Target, a DinB-like domain-containing protein from an Acidobacteriota bacterium: MKRILATIAAVIFLGTCACHAQDGNPVSAQLKGSWANIRDLLTKMADKMPDENYRFKPTPELQDFGQRMAHVITFSMRACSQVKGEQKNLSFSATPTKAEVAAAMKQANDECDSVFNSLTDADLQKMINAGRGGQRSEFALLEGLVLEHSQEVYGYSAVYLRLKGIVPPSSERNER

Starting nanobody: EVQLVESGGGLVQAGGSLRLSCVASGITDSDGFMAWYRQPPGNERDWVATIGYGWIFYADSVKGRFTVSRDNAKNTLYLQMNSLEPEDTATYYCWDDYNLIWGQGTLVTVSS

Computed backbone of the complex, before any changes:
Amino acid sequence: MKRILATIAAVIFLGTCACHAQDGNPVSAQLKGSWANIRDLLTKMADKMPDENYRFKPTPELQDFGQRMAHVITFSMRACSQVKGEQKNLSFSATPTKAEVAAAMKQANDECDSVFNSLTDADLQKMINAGRGGQRSEFALLEGLVLEHSQEVYGYSAVYLRLKGIVPPSSERNER
Amino acid sequence: EVQLVESGGGLVQAGGSLRLSCVASGITDSDGFMAWYRQPPGNERDWVATIGYGWIFYADSVKGRFTVSRDNAKNTLYLQMNSLEPEDTATYYCWDDYNLIWGQGTLVTVSS
Repeated sequence: MKRILATIAAVIFLGTCACHAQDGNPVSAQLKGSWANIRDLLTKMADKMPDENYRFKPTPELQDFGQRMAHVITFSMRACSQVKGEQKNLSFSATPTKAEVAAAMKQANDECDSVFNSLTDADLQKMINAGRGGQRSEFALLEGLVLEHSQEVYGYSAVYLRLKGIVPPSSERNER
Repeated sequence: EVQLVESGGGLVQAGGSLRLSCVASGITDSDGFMAWYRQPPGNERDWVATIGYGWIFYADSVKGRFTVSRDNAKNTLYLQMNSLEPEDTATYYCWDDYNLIWGQGTLVTVSS
């Protein structure tokens, strides 16, 4: 009885978010939603950091902020293009500027949007030749190299923002 | 800077077993994709196995004979090679997809 009531509340919440009777692709819908969220967080993070801080390193051993953004953009572009049977790479200077990052991020976001927006649950088990990474499923590429990797990069790059006195995008909703 | 160092190669009789290790130094993604490749003498580098994010994949030529595994506490990738054949003779390389780097390689020679 207690579990049934909690299930009903969870079903109502889920029914308004991701699953449509017409869709029939609940796993792909979840991945699509996760992509939209992390895409927007990374885009806003890159926009919030002033250009002069793109060279900022918390310690001399770490990559600067611009290089961290270029890293995540490169991996997302590569993974999403590989799902399409392509090998797209983005070029950056050794010291990526805010303008370079913004332009490249738009290209990678457009590439991944095309993939996630058309994704079905049946697609997720397809095997992809990921070049030097070997054979991987579409699920492994999208969940691993795009979603998990983007969350990892966002998480530690938020520290870069904090050290420069900037509130990370994900913290704006929680601050009053 | 991250480096990959393979070890455990050597000369082994056909039908034998060998365990390769790849120790990663520096910052890695403990969940990320790593792979084994091999380059037979005079040939191109061929994919062998991939592990990452809870997935494991094998090339058809090694499936059932080779096992890839990872020990995150030791930051080490393993390749257990059983039922070795002369055709398995190659330099074996470790690849880390997170850092986009190769190891230096370790030579495996399988004698008939």

The target site combines a helical surface, including His71, Phe75 and residues from Phe139 to Tyr156, with a strand-and-loop stretch from Met127 to Ser137. The nanobody meets it with all three CDR loops and part of its framework. Numbering is sequential along each chain, not by an antibody scheme.

All structures and effects here are computed predictions, unverified by experiment. Each step edits the parent sequence, meaning the best design so far.

Would Y53K/Y98Q hurt how this binder sticks to the target?

Result: Yes, it's predicted to hurt badly, and the parent sequence stays. Binder Tyr53 in CDR2 lies against target Gly144 and Glu148, while Tyr98 in CDR3 touches target His149 and hydrogen-bonds to Glu152. Without the two rings no reliable complex emerges, perhaps because flexible polar chains cover these surfaces poorly.

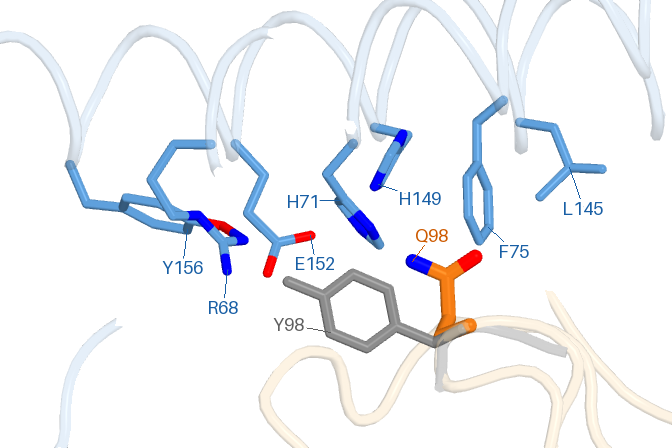
Y98Q near target His149 and Glu152, with the old side chain gray, the new one orange and target residues blue. Here and below, any dashes link polar atoms that lie close in one sampled model; a bond that most other predictions lack is treated as absent in the text.

Is D29S/F33L likely to be harmful to binding?

Result: Yes, likely very harmful. In CDR1, serine removes a negative charge near target Glu152, which seems sensible. But leucine replaces a ring resting on target Arg136, Ala140 and Leu145, and that smaller surface may explain why the binder cannot be placed reliably.

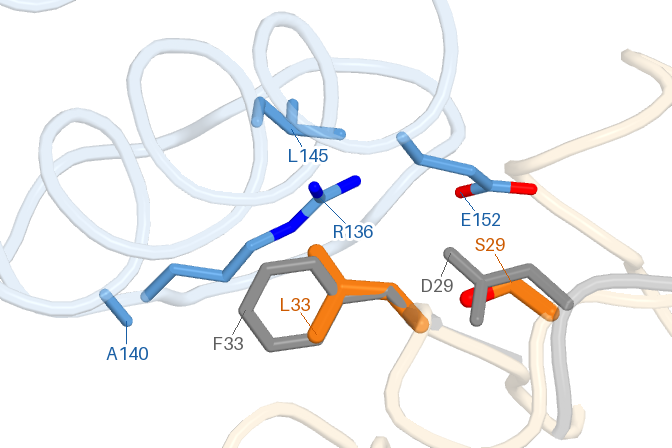
D29S/F33L with target Arg136, Ala140, Leu145 and Glu152.

Is the F57V/L100F variant predicted to bind less well than the parent sequence?

Result: Yes, much weaker binding is predicted. Binder Phe57 in CDR2 spans target Met127, Gln135, Arg136 and Ala140, a patch probably too wide for valine. In CDR3, phenylalanine adds bulk where Leu100 meets target Phe75. Either edit could be responsible.

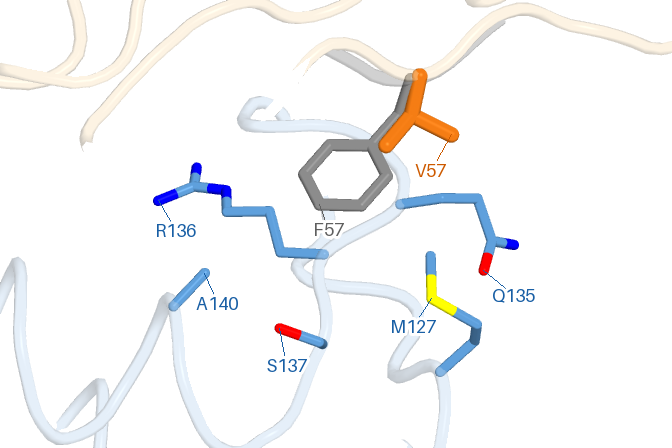
F57V with target Met127, Gln135, Arg136 and Ala140.

Is the binder predicted to bind the target better with Y98L/L100Q?

Result: Yes, better in the prediction, and this becomes the parent sequence. Binder Leu98 gives up tyrosine's hydrogen bond to target Glu152 but nestles against His71, Phe75 and His149, rings that plausibly suit a compact hydrophobic group. Binder Gln100 only grazes target Phe75 and Arg78.

Elsewhere, binder Thr50 gains contact with target Arg136, binder Tyr53 reaches target His149, and binder Trp55 hydrogen-bonds to target Glu143. Binder Asp97 loses its salt bridge to target Arg78. The gain belongs to the pair of edits.

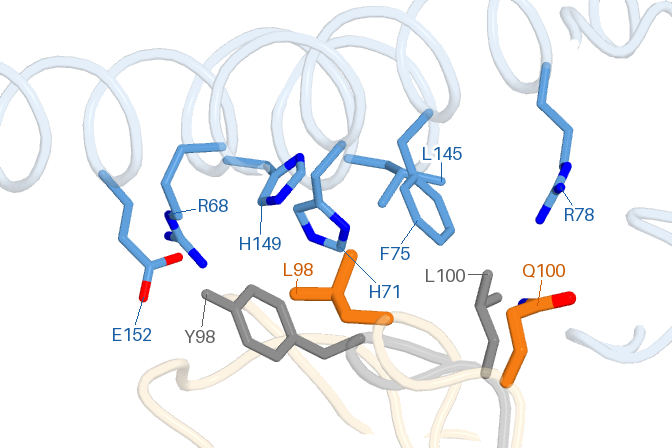
Y98L/L100Q with target His71, Phe75, Arg78 and His149.

How would you describe the impact of I56L/D97E on binding?

Result: Strongly negative, most likely, so neither edit is kept. Binder Ile56 in CDR2 has no consistent target contact, and glutamate retains the charge that lets Asp97 in CDR3 pair with target Arg136. The contacts don't explain the loss.

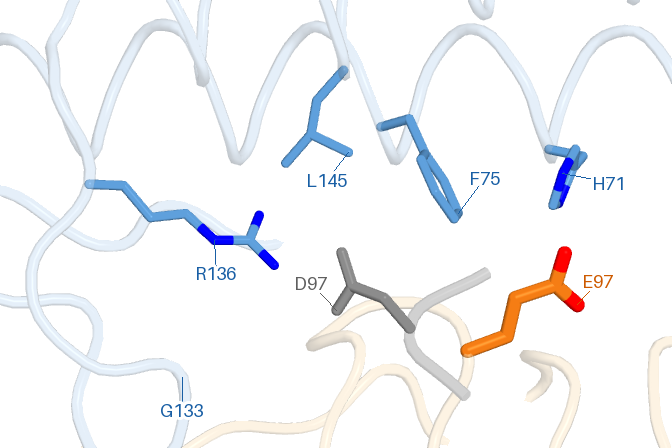
D97E with target Phe75, Arg136 and Leu145.

Would T50L/Y53N hurt how this binder sticks to the target?

Result: Yes, it's predicted to hurt considerably. Binder Thr50 in CDR2 hydrogen-bonds to the backbone of target Gly133, and leucine has no hydroxyl to offer. Asparagine is probably too small to replace Tyr53 across target Gly144, Leu145, Glu148 and His149.

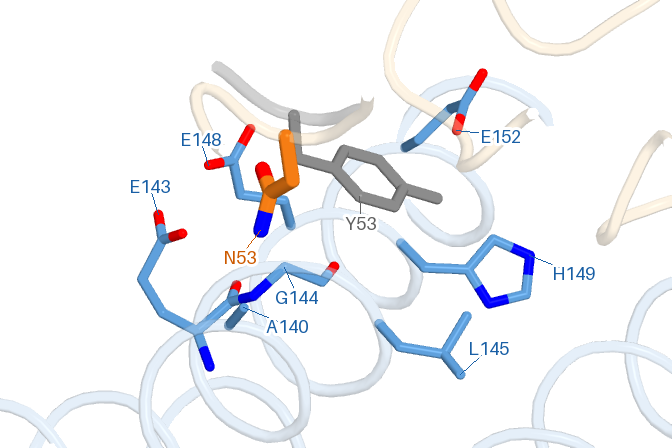
Y53N with target Gly144, Leu145, Glu148 and His149.

Is F33G/D97E likely to be harmful to binding?

Result: Yes, likely severely harmful. Glycine removes the whole side chain covering target Arg136, Ala140 and Leu145. That looks more disruptive than lengthening the acid beside target Arg136, though the two effects aren't separated here.

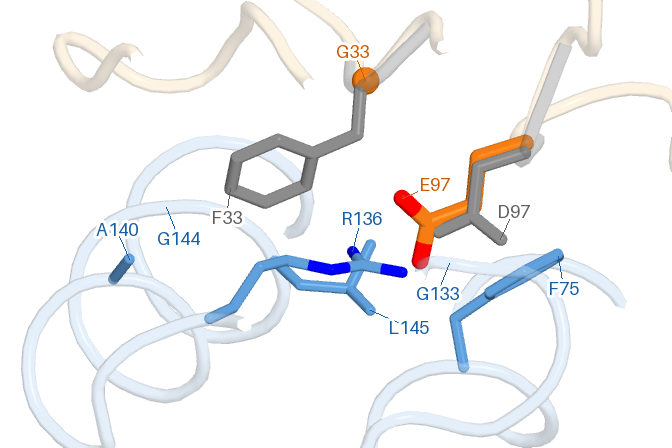
F33G/D97E with target Arg136, Ala140 and Leu145.

Is the Y53T/L98W variant expected to bind less well than the parent sequence?

Result: Yes, far weaker binding is expected, with no dependable placement of the binder. Threonine may leave the target helix around Gly144 uncovered, while tryptophan may crowd the space Leu98 fills among target His71, Phe75 and His149.

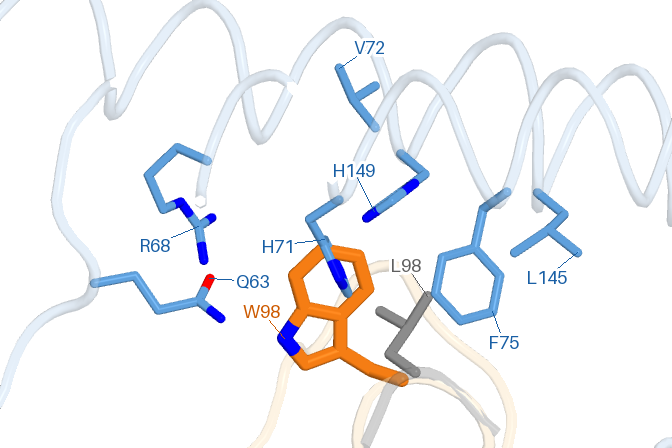
L98W with target His71, Phe75 and His149.

Does the modelled binder bind the target better with D97E/L98W?

Result: No, it is predicted to be much worse. Both CDR3 neighbours grow, one facing target Arg136 and the other the cluster around target Phe75. A second large loss with tryptophan fits the idea of limited room, without proving it.

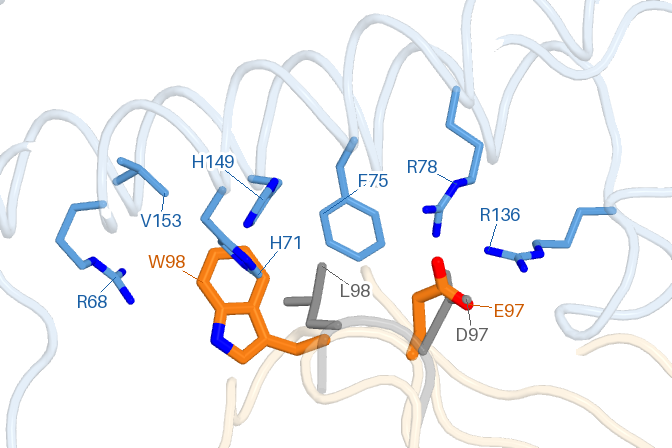
D97E/L98W with target His71, Phe75, Arg136 and His149.

How would you describe the impact of Y53F/L98Y on binding?

Result: Negative, most likely, though less drastically, and the parent sequence stands. Binder Phe53 keeps tyrosine's contacts with target Gly144, Leu145, Glu148 and His149. Binder Tyr98, however, touches only target His71, losing leucine's hold on Phe75 and His149. This suggests a poorer fit at binder position 98.

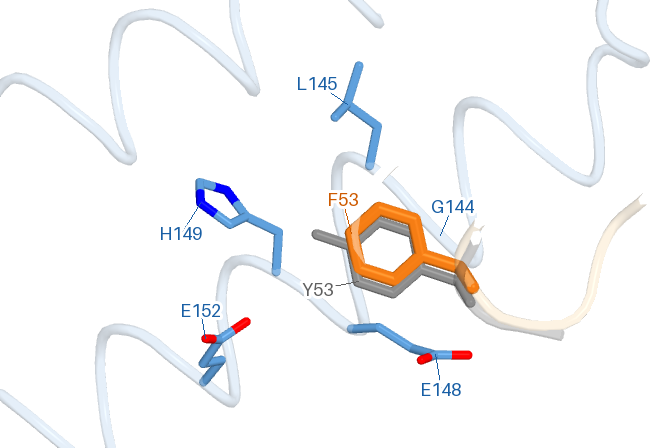
Y53F with target Gly144, Leu145, Glu148 and His149.

Would F33Y/W95E hurt how this binder sticks to the target?

Result: Yes, it's predicted to hurt a great deal. Binder Trp95 in CDR3 rests against target Arg132 and hydrogen-bonds to its backbone. Glutamate complements arginine's charge but lacks the broad ring and its hydrogen-bond donor. Tyrosine, meanwhile, may bring an unwelcome hydroxyl near target Ala140 and Leu145.

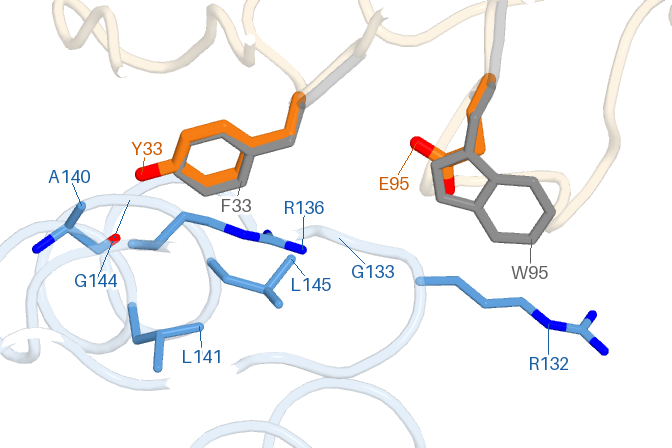
F33Y/W95E with target Arg132, Arg136, Ala140 and Leu145.

Is T50Q/Y53F likely to be harmful to binding?

Result: Yes, likely very harmful. Binder Phe53 preserves the ring's contacts in the Y53F/L98Y step, so suspicion falls mainly on Gln50. Although polar, it may be too long to reproduce threonine's bond to the backbone of target Gly133.

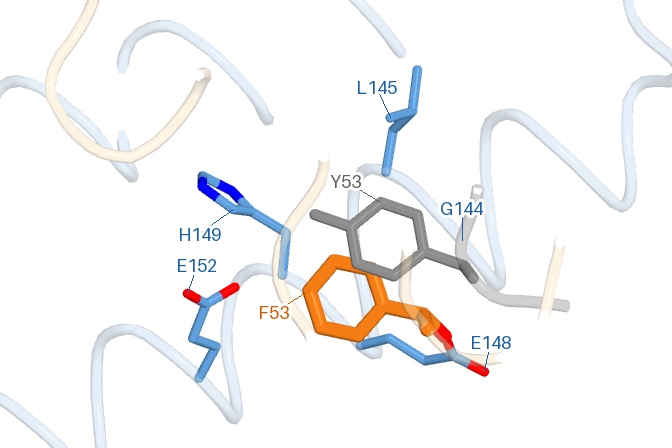
Y53F beside target Gly144, Leu145, Glu148 and His149.

Is the T50G/D97N variant predicted to bind less well than the parent sequence?

Result: Yes, substantially weaker binding is predicted. Glycine removes the hydroxyl facing target Gly133, and asparagine removes the charge paired with target Arg136. Losing two polar anchors together could explain why no convincing complex is found.

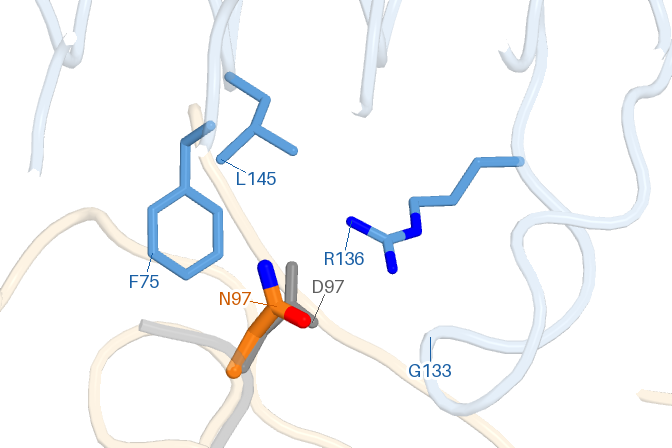
D97N with target Gly133, Arg136 and Leu145.

Is the binder expected to bind the target better with I27F/F33Y?

Result: No, it is expected to be far worse. Binder Ile27 in CDR1 only brushes target Glu61 and Leu62, whereas Phe33 sits firmly on target Arg136, Ala140 and Leu145. The added hydroxyl is again a suspect, but the bulkier Phe27 could also contribute.

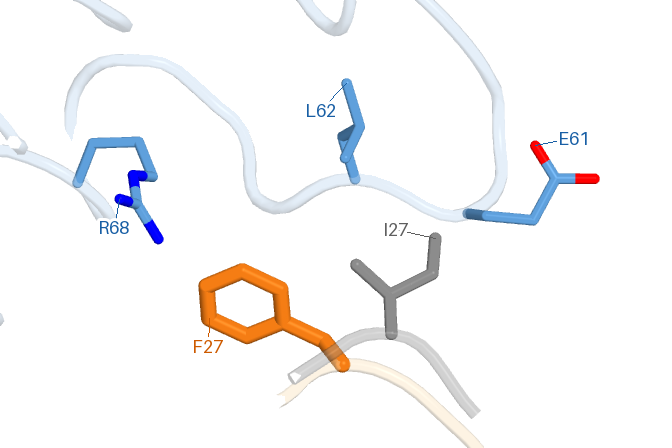
I27F with target Glu61, Leu62 and Arg68.

How would you describe the impact of T28I/W55F on binding?

Result: Positive, most likely, and both edits enter the parent sequence. Binder position 28 in CDR1 makes no lasting target contact before or after. In CDR2, Phe55 loses tryptophan's hydrogen bond to target Glu143 but still lies on Phe139 and Ala140, so a smaller ring appears sufficient. Binder Leu98 also gains a backbone hydrogen bond to target His71. Neither edit can be credited alone.

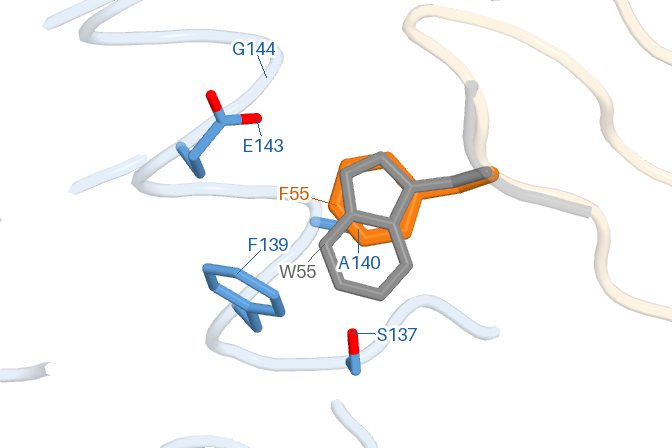
W55F with target Phe139, Ala140 and Glu143.

Would S30I/D97E hurt how this binder sticks to the target?

Result: No, it should actually help, according to the prediction, and both edits are kept. In CDR1, Ile30 loses serine's hydrogen bond to target Glu152 and finds no steady replacement. Binder Glu97 keeps the salt bridge to target Arg136, and its longer chain also touches Leu145. The earlier losses with D97E may therefore reflect its companion edits or the different parent sequence.

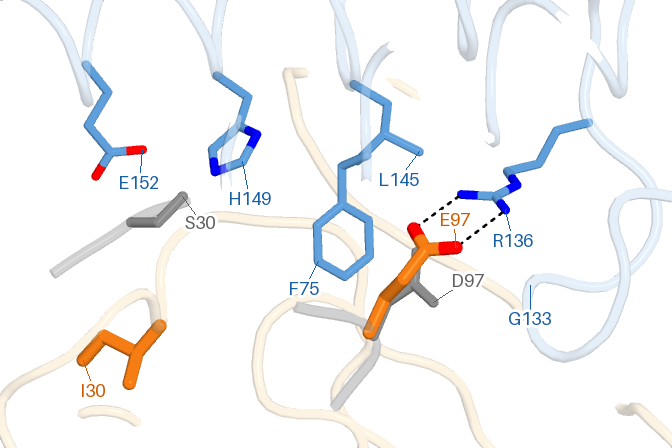
S30I/D97E with target Arg136, Leu145 and Glu152.

The best design overall carries T28I/S30I/W55F/D97E/Y98L/L100Q. It has a confidently modelled interface and is predicted to bind far better than the start.

Final sequence: EVQLVESGGGLVQAGGSLRLSCVASGIIDIDGFMAWYRQPPGNERDWVATIGYGFIFYADSVKGRFTVSRDNAKNTLYLQMNSLEPEDTATYYCWDELNQIWGQGTLVTVSS

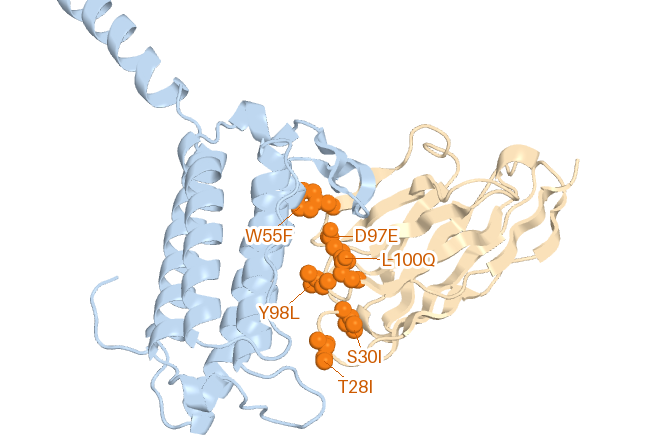
The final complex, with the target pale blue, the binder pale orange and side chains that differ from the start as orange spheres.

What does this target want from a binder?

The predictions favor aromatic coverage of the target from Met127 to Glu148: binder Phe33 on target Arg136, Ala140 and Leu145, Tyr53 along the helix at target Gly144, Phe55 on target Phe139, and Phe57 between target Met127 and Ala140. Binder Tyr37 and Trp95 meet target Arg132, and binder Trp47 covers target Gly134 and Gln135.

They also favor a short hydroxyl side chain at binder position 50 for the backbone of target Gly133, an acid at binder position 97 for target Arg136, and leucine at binder position 98 among target His71, Phe75 and His149. Binder Asp29 ends up paired with target Arg68, though it and binder Asp31 sit near the like-charged target Glu152.

The predictions argue against replacing binder Phe33 or Thr50, removing the rings at 53, 57 or 95, neutralizing 97, or putting a large ring at 98. Because every step pairs two edits, each of these preferences remains an inference.